Student: The target is an MmcQ/YjbR family DNA-binding protein from Paenibacillus: MNIAEARAIALALPGTEETDHGGKPSFRVNGKIFAIIQADGRTLTVKTTKEERALLASAKPETYGVPEGFAHLSYMHVRVETAEAGQVRELIEAAWGWVAPKKAVRAYFER

The starting nanobody, numbered sequentially rather than by an antibody scheme, is: QVQLQESGGGLVQAGESLRLSCAASGGTFVIRIMGWFRQAPGKEREFVASIREYTKIVYAMDFVKGRFTISRDNSKNTLYLQMNSLKPEDTAVYYCAAGYIPRGFGSAEDYQYWGQGTQVTVSS

Computed backbone of the complex, before any changes:
């Protein structure tokens, strides 16, 4: 998957707005960030849990990483070019699900 | 809408093994996570293990690590729990659960669909 495909997945999620975050594209619902495109244009940073991040970074360290200097925040770097498309979609949807209203999440997945 | 059907429970002796199955069917649904919970008599339901659809991430409680293996066959929409080296304290009703919000693992609130449960009894 390339970064443009990942961007399209994020923007298709209900209520998502793309805004600037420190010079980087960010994806938000009601002002809450769930994903950021990093400056290299190949890394997507997604909201997650520290437990999930630890497991993925251990299993596929070439793909999943801990943001340098931000290990205390529950975000994970994803190199989208080495990730499988279904995994990237699942992670973007999960990230969105953390910040979107529960009613919107239910409506999206039960459509 | 979504229906989950557990099977494979029963009565076994300590040290033996069982394999639980959970078949998912019915309607249009999106499943991103499946898991097992258990409830012993007089206790609260507790999380056992879960598995994600695409990343295949497994979350499992420490009390089952090394003994229980969770797996999923997406082509059959079937979840499995291989339970080895069973102990009397594993005696419980085991519930299959499925959810469309792939952000949780151990909270029952993250699972929208539940099976009826299958009894596992381990005698000493």
């Amino acid at each position: 998957m390339n970064i443009a495909e990942a961007r399209a997945i994020a923007l298709a999620l209900p209520g998502t707005e793309e805004t600037d975050h420190g010079g980087k594209p960010s994806f938000r619902v009601n002002g809450k960030i769930f994903a950021i495109i990093q400056a290299d244009g190949r890394t997507l940073t997604v909201k997650t849990t520290k437990e999930e991040r630890a497991l993925l970074a251990s299993a596929k360290p070439e793909t999943y990483g801990v943001p340098e200097g931000f290990a205390h925040l529950s975000y994970m770097h994803v190199r989208v070019e080495t990730a499988e498309a279904g995994q990237v979609r699942e992670l973007i949807e999960a990230a969105w699900g953390w910040v979107a209203p529960k009613k919107a999440v239910r409506a999206y997945f039960e459509r | 809408q979504v229906q989950l059907q557990e099977s494979g429970g029963g009565l076994v002796q300590a040290g033996e093994s069982l394999r639980l199955s959970c078949a998912a069917s019915g309607g249009t649904f999106v499943i991103r996570i499946m898991g097992w919970f258990r409830q012993a008599p007089g206790k609260e339901r507790e999380f056992v293990a879960s598995i994600r659809e695409y990343t295949k991430i497994v979350y499992a409680m420490d009390f089952v690590k090394g003994r229980f293996t969770i797996s999923r066959d997406n082509s059959k929409n079937t979840l499995y729990l291989q339970m080895n080296s069973l102990k009397p304290e594993d005696t419980a009703v085991y519930y299959c659960a499925a959810g469309y919000i792939p952000r949780g693992f151990g909270s029952a609130e993250d699972y929208q669909y539940w099976g009826q449960g299958t009894q596992v009894t381990v005698s000493s």

Where do they meet?

Tutor: On a mostly helical surface of the target, with acidic Glu51, Glu52, Glu90, Glu93 and Glu110 among hydrophobic residues such as Leu55, Leu56, Trp98, Val105 and Phe109. All three nanobody CDR loops take part. Every structure and outcome here reflects a computer prediction, not a laboratory measurement.

Student: What does Arg52Phe do in the binder's CDR2?

Tutor: It is far inferior to the starting design by the score. Arg52 forms salt bridges with the target's Glu52 and Glu90, and with phenylalanine the binder has no reliable placement. A neutral ring probably cannot stand in for a positive charge between two carboxylates.

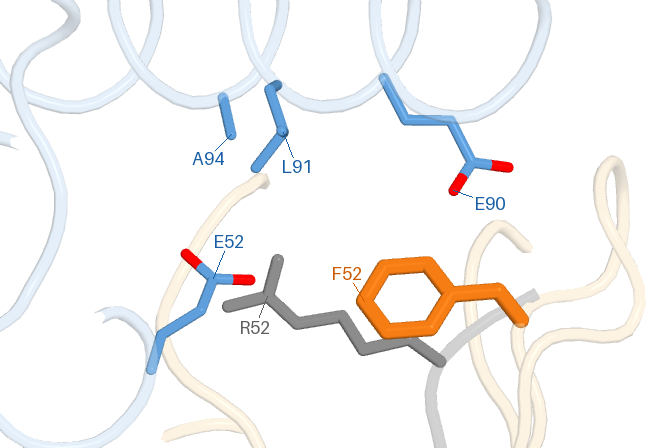
Arg52Phe beside target Glu52 and Glu90, with the old side chain gray, the new one orange and target residues blue. Dashes in these pictures mark polar contacts in a single prediction; some don't hold up in repeat predictions, and the text doesn't count them.

Student: And Arg52Pro with Pro102Phe in CDR3?

Tutor: By the score, inferior. The pair removes those salt bridges and replaces a compact proline lying against the target's Glu90 and Ala94. The pose becomes uncertain, and either substitution could be responsible.

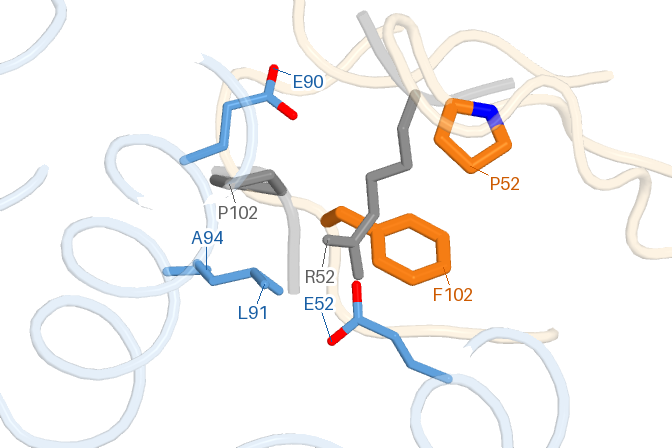
Arg52Pro and Pro102Phe near target Glu52, Glu90 and Ala94.

Student: How about Glu53Arg and Tyr54Gly, both in CDR2?

Tutor: That design is inferior too. Glu53 only grazes the target's Glu90, but Tyr54 covers Gly86, Gln87 and Glu90 and hydrogen-bonds to Glu90 through its backbone. No clear pose emerges. Losing the ring and loosening the loop may outweigh any benefit from the added positive charge.

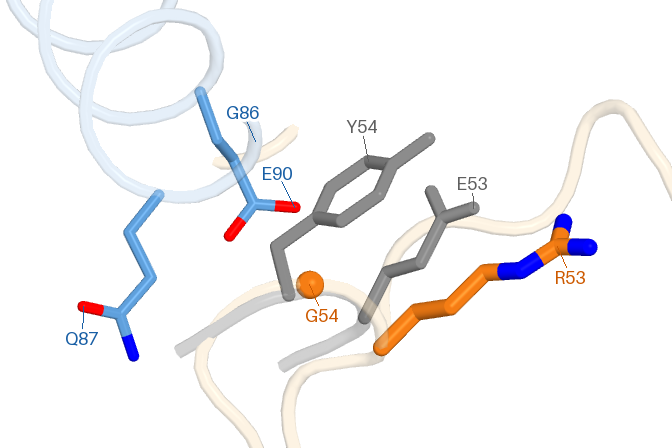
Glu53Arg and Tyr54Gly by target Gly86, Gln87 and Glu90.

Student: What about Glu53Tyr with Tyr100Glu?

Tutor: The score rates it far inferior. Tyr100, in CDR3, rests on the target's Arg106, Phe109 and Glu110, whereas the variant cannot be placed with confidence. A glutamate there might repel Glu110, though Glu53Tyr, at the edge of Glu90, could also contribute.

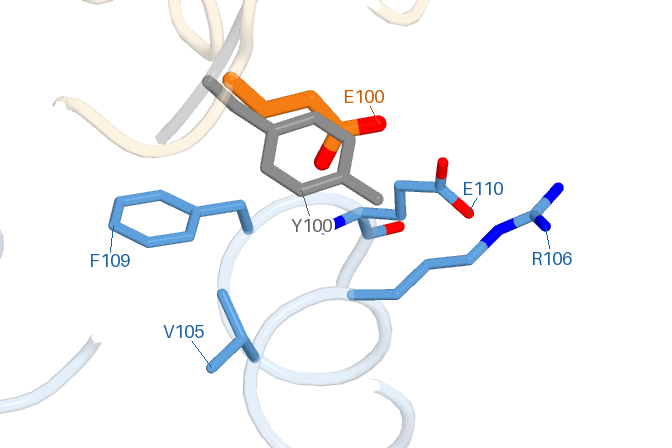
Tyr100Glu overlaid on the earlier pose, near target Arg106, Phe109 and Glu110.

Student: Suppose the only substitution is Tyr100Lys.

Tutor: It is about level by the score, so the starting design remains the running best. Lysine keeps only the contact with the target's Glu110. The ring is evidently dispensable, perhaps because a positive charge near that acid offsets the lost packing.

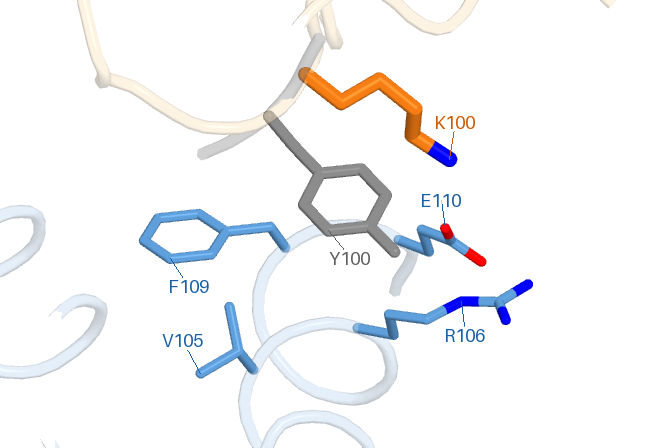
Tyr100Lys with target Val105, Arg106, Phe109 and Glu110.

Student: What happens with Arg32Lys in CDR1 plus Pro102Lys?

Tutor: The result is far inferior. Arg32 has a salt bridge to the target's Glu93, and Pro102 sits on Glu90 and Ala94; after the change, the docking is unresolved. Lysine may fall short of Glu93, or crowd the proline's spot and relax its loop. The pair does not tell us which.

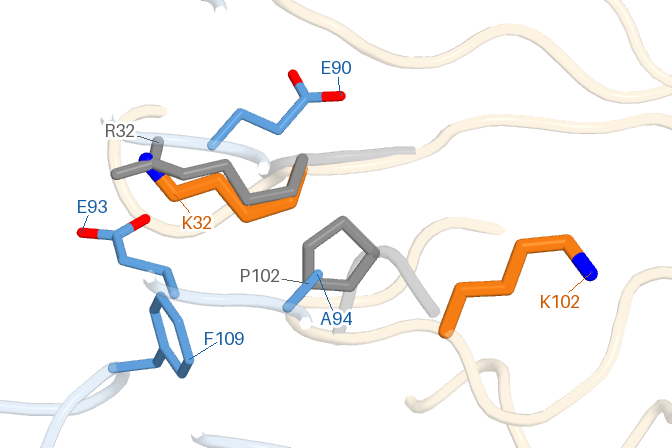
Arg32Lys and Pro102Lys overlaid on the earlier pose, near target Glu90, Glu93 and Ala94.

Student: And Arg103Lys in CDR3?

Tutor: It is superior by the score and becomes the running best. Arginine lies against the target's Trp98. Lysine keeps that contact and adds a hydrogen bond to the backbone of Gly97, while the binder's Ile101 now reaches Gly97 too. The slimmer tip seems to let the loop settle closer to the helix.

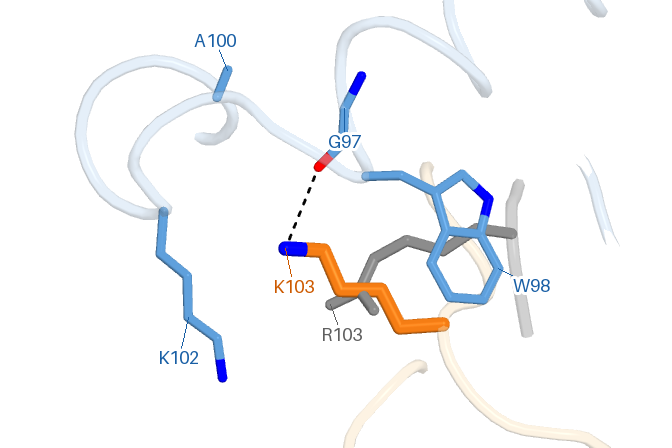
Arg103Lys beside target Gly97 and Trp98.

Student: With Lys103 carried forward, what does Gly104Met do?

Tutor: It is inferior to the running best. Gly104 just brushes the target's Trp98, and methionine finds no lasting contact. The contacts explain little here, though the loop may need glycine's flexibility.

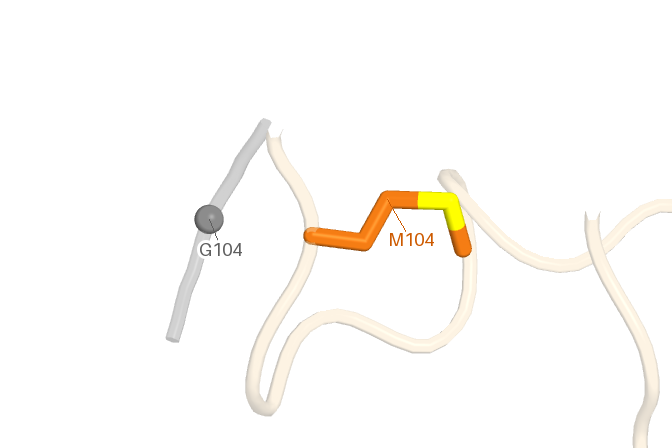
Gly104Met, with no target residue close enough to be drawn.

Student: What of Tyr59Thr in CDR2?

Tutor: Inferior by the score. Tyrosine leans on the target's Leu55, which the shorter threonine hardly reaches. The binder's Thr55 also trades a side-chain hydrogen bond to Glu90 for a backbone one. Reach probably matters at position 59.

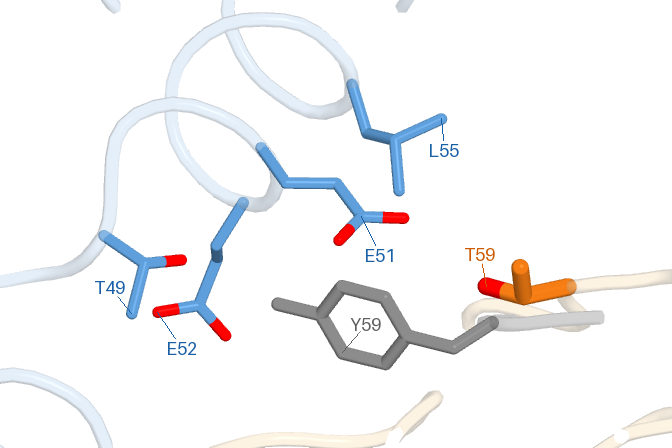
Tyr59Thr near target Glu51, Glu52 and Leu55.

Student: How do Arg52Val and Tyr54Asn fare together?

Tutor: They make a far inferior design. Valine cannot form the salt bridges to the target's Glu52 and Glu90, and asparagine offers less surface than tyrosine to Gly86, Gln87 and Glu90. No dependable pose remains. The charge loss is a likely cause, but it is not isolated.

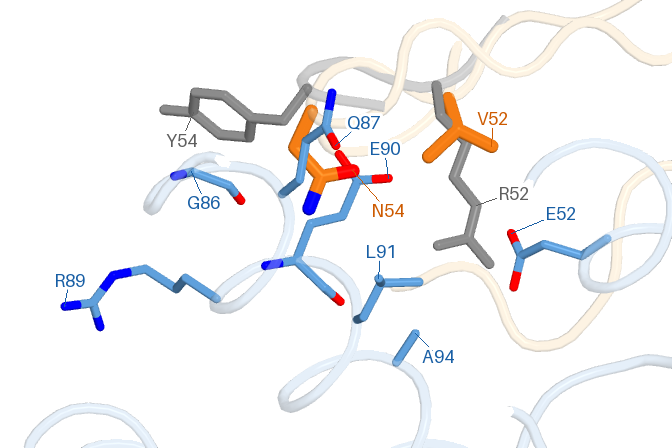
Arg52Val and Tyr54Asn overlaid on the earlier pose, near target Glu52, Gln87 and Glu90.

Student: And Ile57Phe with Tyr59Leu?

Tutor: The score finds that pair inferior. Ile57 nestles against the target's Glu52, Leu55 and Leu56, with Tyr59 also on Leu55. Both replacements are hydrophobic, yet the placement turns doubtful, which suggests this patch is sensitive to shape.

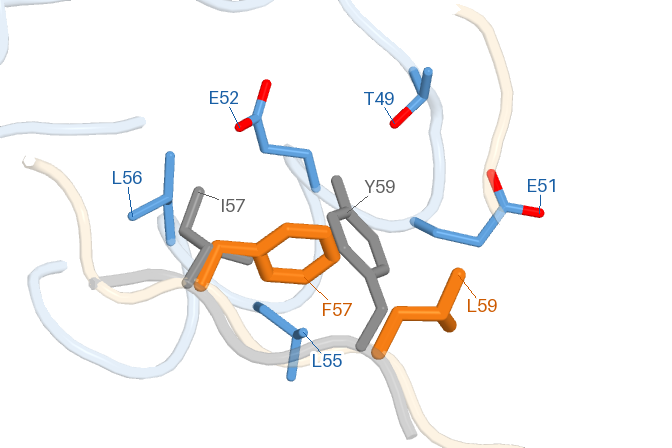
Ile57Phe and Tyr59Leu by target Glu52, Leu55 and Leu56.

Student: What if Tyr100Glu comes with Thr28Phe in CDR1?

Tutor: Far inferior by the score. Thr28 only skims the target's Glu110 and Arg111. In the running best, Tyr100 touches Val105, Arg106 and Phe109 and hydrogen-bonds to Glu110. The variant has no trustworthy pose, and since both Tyr100Glu designs behave alike, suspicion falls on the acid.

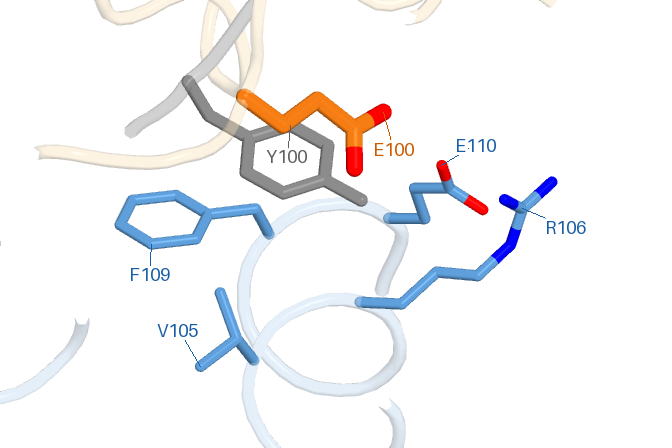
Tyr100Glu overlaid on the earlier pose, beside target Val105, Arg106, Phe109 and Glu110.

Student: What about Tyr100Asp and Ile101Met?

Tutor: This design is also far inferior. Tyr100's hydrogen-bonding ring gives way to another acid, and Ile101, which contacts the target's Ala94, Gly97, Val105 and Phe109, becomes more flexible. The binder is not convincingly docked. Repulsion from Glu110 would fit, given that lysine is tolerated at 100, but methionine may share the blame.

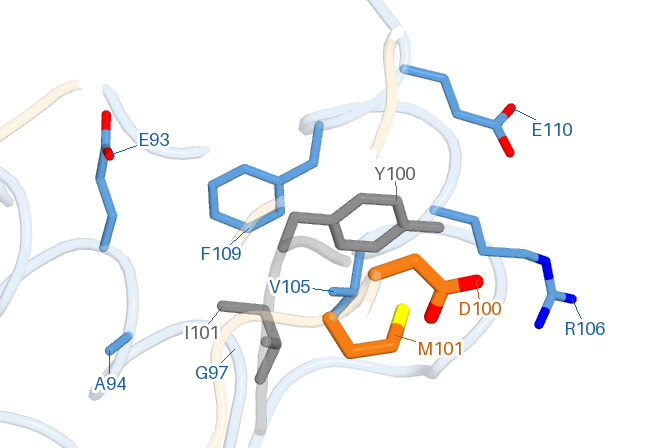
Tyr100Asp and Ile101Met near target Gly97, Val105, Phe109 and Glu110.

Student: And Tyr54Pro with Phe105Tyr in CDR3?

Tutor: By the score it is far inferior. Tyr54's backbone hydrogen-bonds to the target's Gln87 and Glu90, while Phe105 touches Glu51. The prediction settles on no firm pose. Proline lacks both the aromatic ring and a backbone NH, so it looks the likelier cause, although the two changes are not separated.

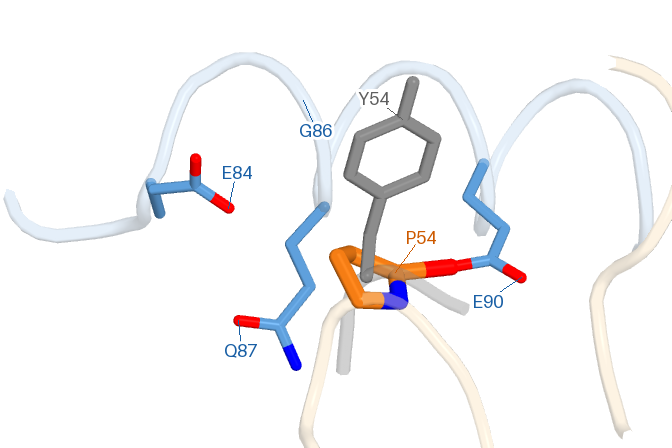
Tyr54Pro beside target Gly86, Gln87 and Glu90.

Student: How does Arg52Asn do alone?

Tutor: It comes out far inferior. Asparagine is polar but short and neutral, and the salt bridges to the target's Glu52 and Glu90 give way to an uncertain pose. Hydrogen-bonding ability alone appears insufficient.

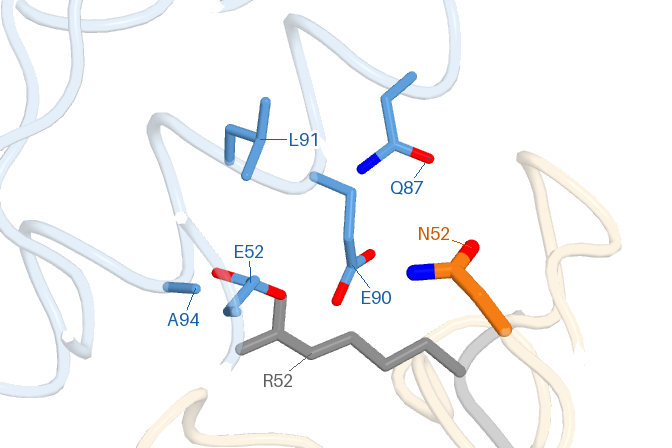
Arg52Asn near target Glu52 and Glu90.

Student: What about Val30Ser in CDR1 with Arg52Lys?

Tutor: That design is far superior by the score and is the new running best. Lys52 keeps the salt bridge to the target's Glu52 and lies against Glu90 without bridging to it, while the binder's Glu53 and Thr55 gain backbone hydrogen bonds to Glu90. Ser30 still touches Phe109, though valine's backbone-to-backbone bond there is gone. Lysine may preserve the charge while freeing Glu90 to meet the loop, but neither substitution can take sole credit.

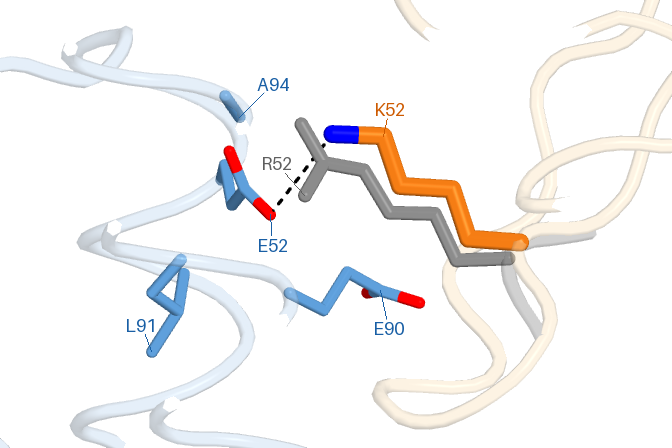
Arg52Lys with target Glu52 and Glu90.

Student: Starting from Ser30, Lys52 and Lys103, what does Lys52Asn do?

Tutor: It is far inferior to the running best. The salt bridge to the target's Glu52 is no longer possible, and the placement becomes unreliable. As with arginine, this points to a need for a long, positive side chain.

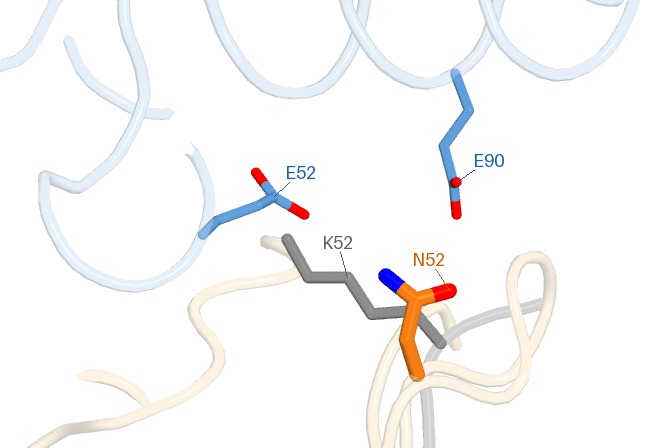
Lys52Asn near target Glu52 and Glu90.

Student: And Ile101Phe with Gly106Arg, both in CDR3?

Tutor: The score rates it far superior, and both carry forward in the running best. Ile101 contacts the target's Gly97 and Phe109, whereas phenylalanine lies against Lys102 and Val105. The binder's Phe29 gains contact with Tyr108, and its Pro102 with Ala94, although its Glu53 now sits near the like-charged Glu90. Binder position 106 has no stable contact before or after. The ring may reseat the loops, but the arginine could help through loop shape or overall charge.

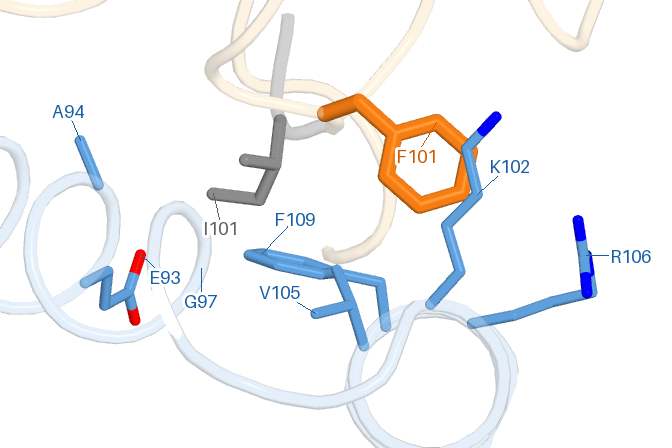
Ile101Phe near target Gly97, Lys102, Val105 and Phe109.

Student: What does Phe29Val do in CDR1?

Tutor: It is far inferior by the score. Phe29 lies against the target's Tyr108, Phe109 and Arg111, and valine holds none of them. The binder's Ser30 and Glu53 lose hydrogen bonds to Phe109 and Glu90. Phe105 picks up Glu51, and Glu53 no longer crowds Glu90's charge, but neither makes up the loss. The large ring probably anchors this end of the interface.

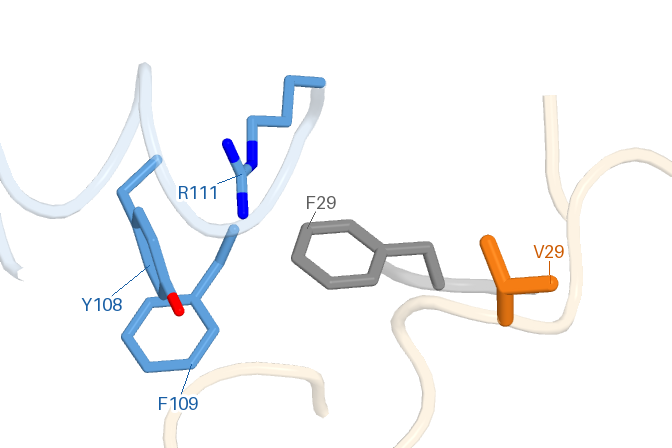
Phe29Val beside target Tyr108, Phe109 and Arg111.

Student: Which design is best overall?

Tutor: The one with Val30Ser, Arg52Lys, Ile101Phe, Arg103Lys and Gly106Arg. It is far superior to the start by the score and has a confidently predicted interface, though whether it really binds is unknown. Its sequence is: QVQLQESGGGLVQAGESLRLSCAASGGTFSIRIMGWFRQAPGKEREFVASIKEYTKIVYAMDFVKGRFTISRDNSKNTLYLQMNSLKPEDTAVYYCAAGYFPKGFRSAEDYQYWGQGTQVTVSS

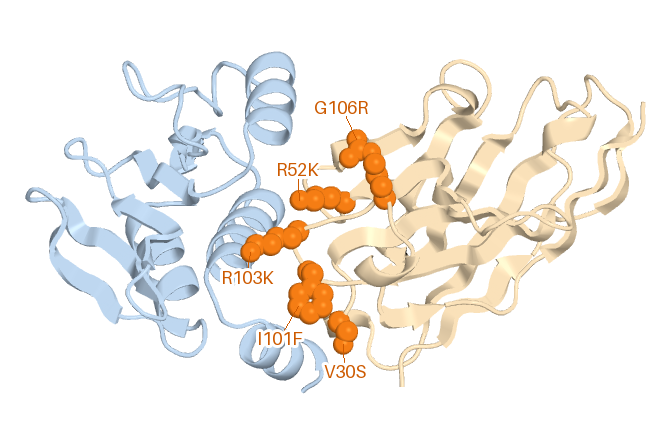
The final complex, with the target pale blue, the binder pale orange and side chains that differ from the start as orange spheres.

Student: So what does this target want from a binder?

Tutor: The predictions favor positive side chains facing its acids: lysine or arginine at binder position 52 for the target's Glu52, and Arg32 for Glu93. They favor CDR2 backbone hydrogen bonds to Glu90, with Tyr54 over Gly86 and Gln87, Ile57 against Leu56, and a long Tyr59 beside that helix.

Across the site, they favor an aromatic ring at 29 against the target's Tyr108 and Phe109, and Lys103 against Trp98. The best design also has Ser30 bonding to Phe109's backbone, Phe101 on Lys102 and Val105, and Pro102 on Ala94, though their separate contributions are untested. Position 100 accepts tyrosine or lysine near Glu110.

They disfavor a neutral residue at 52, valine at 29, threonine at 59 and methionine at 104. On evidence from paired substitutions only, they also argue against acids at 100 and against replacing Tyr54 or Pro102.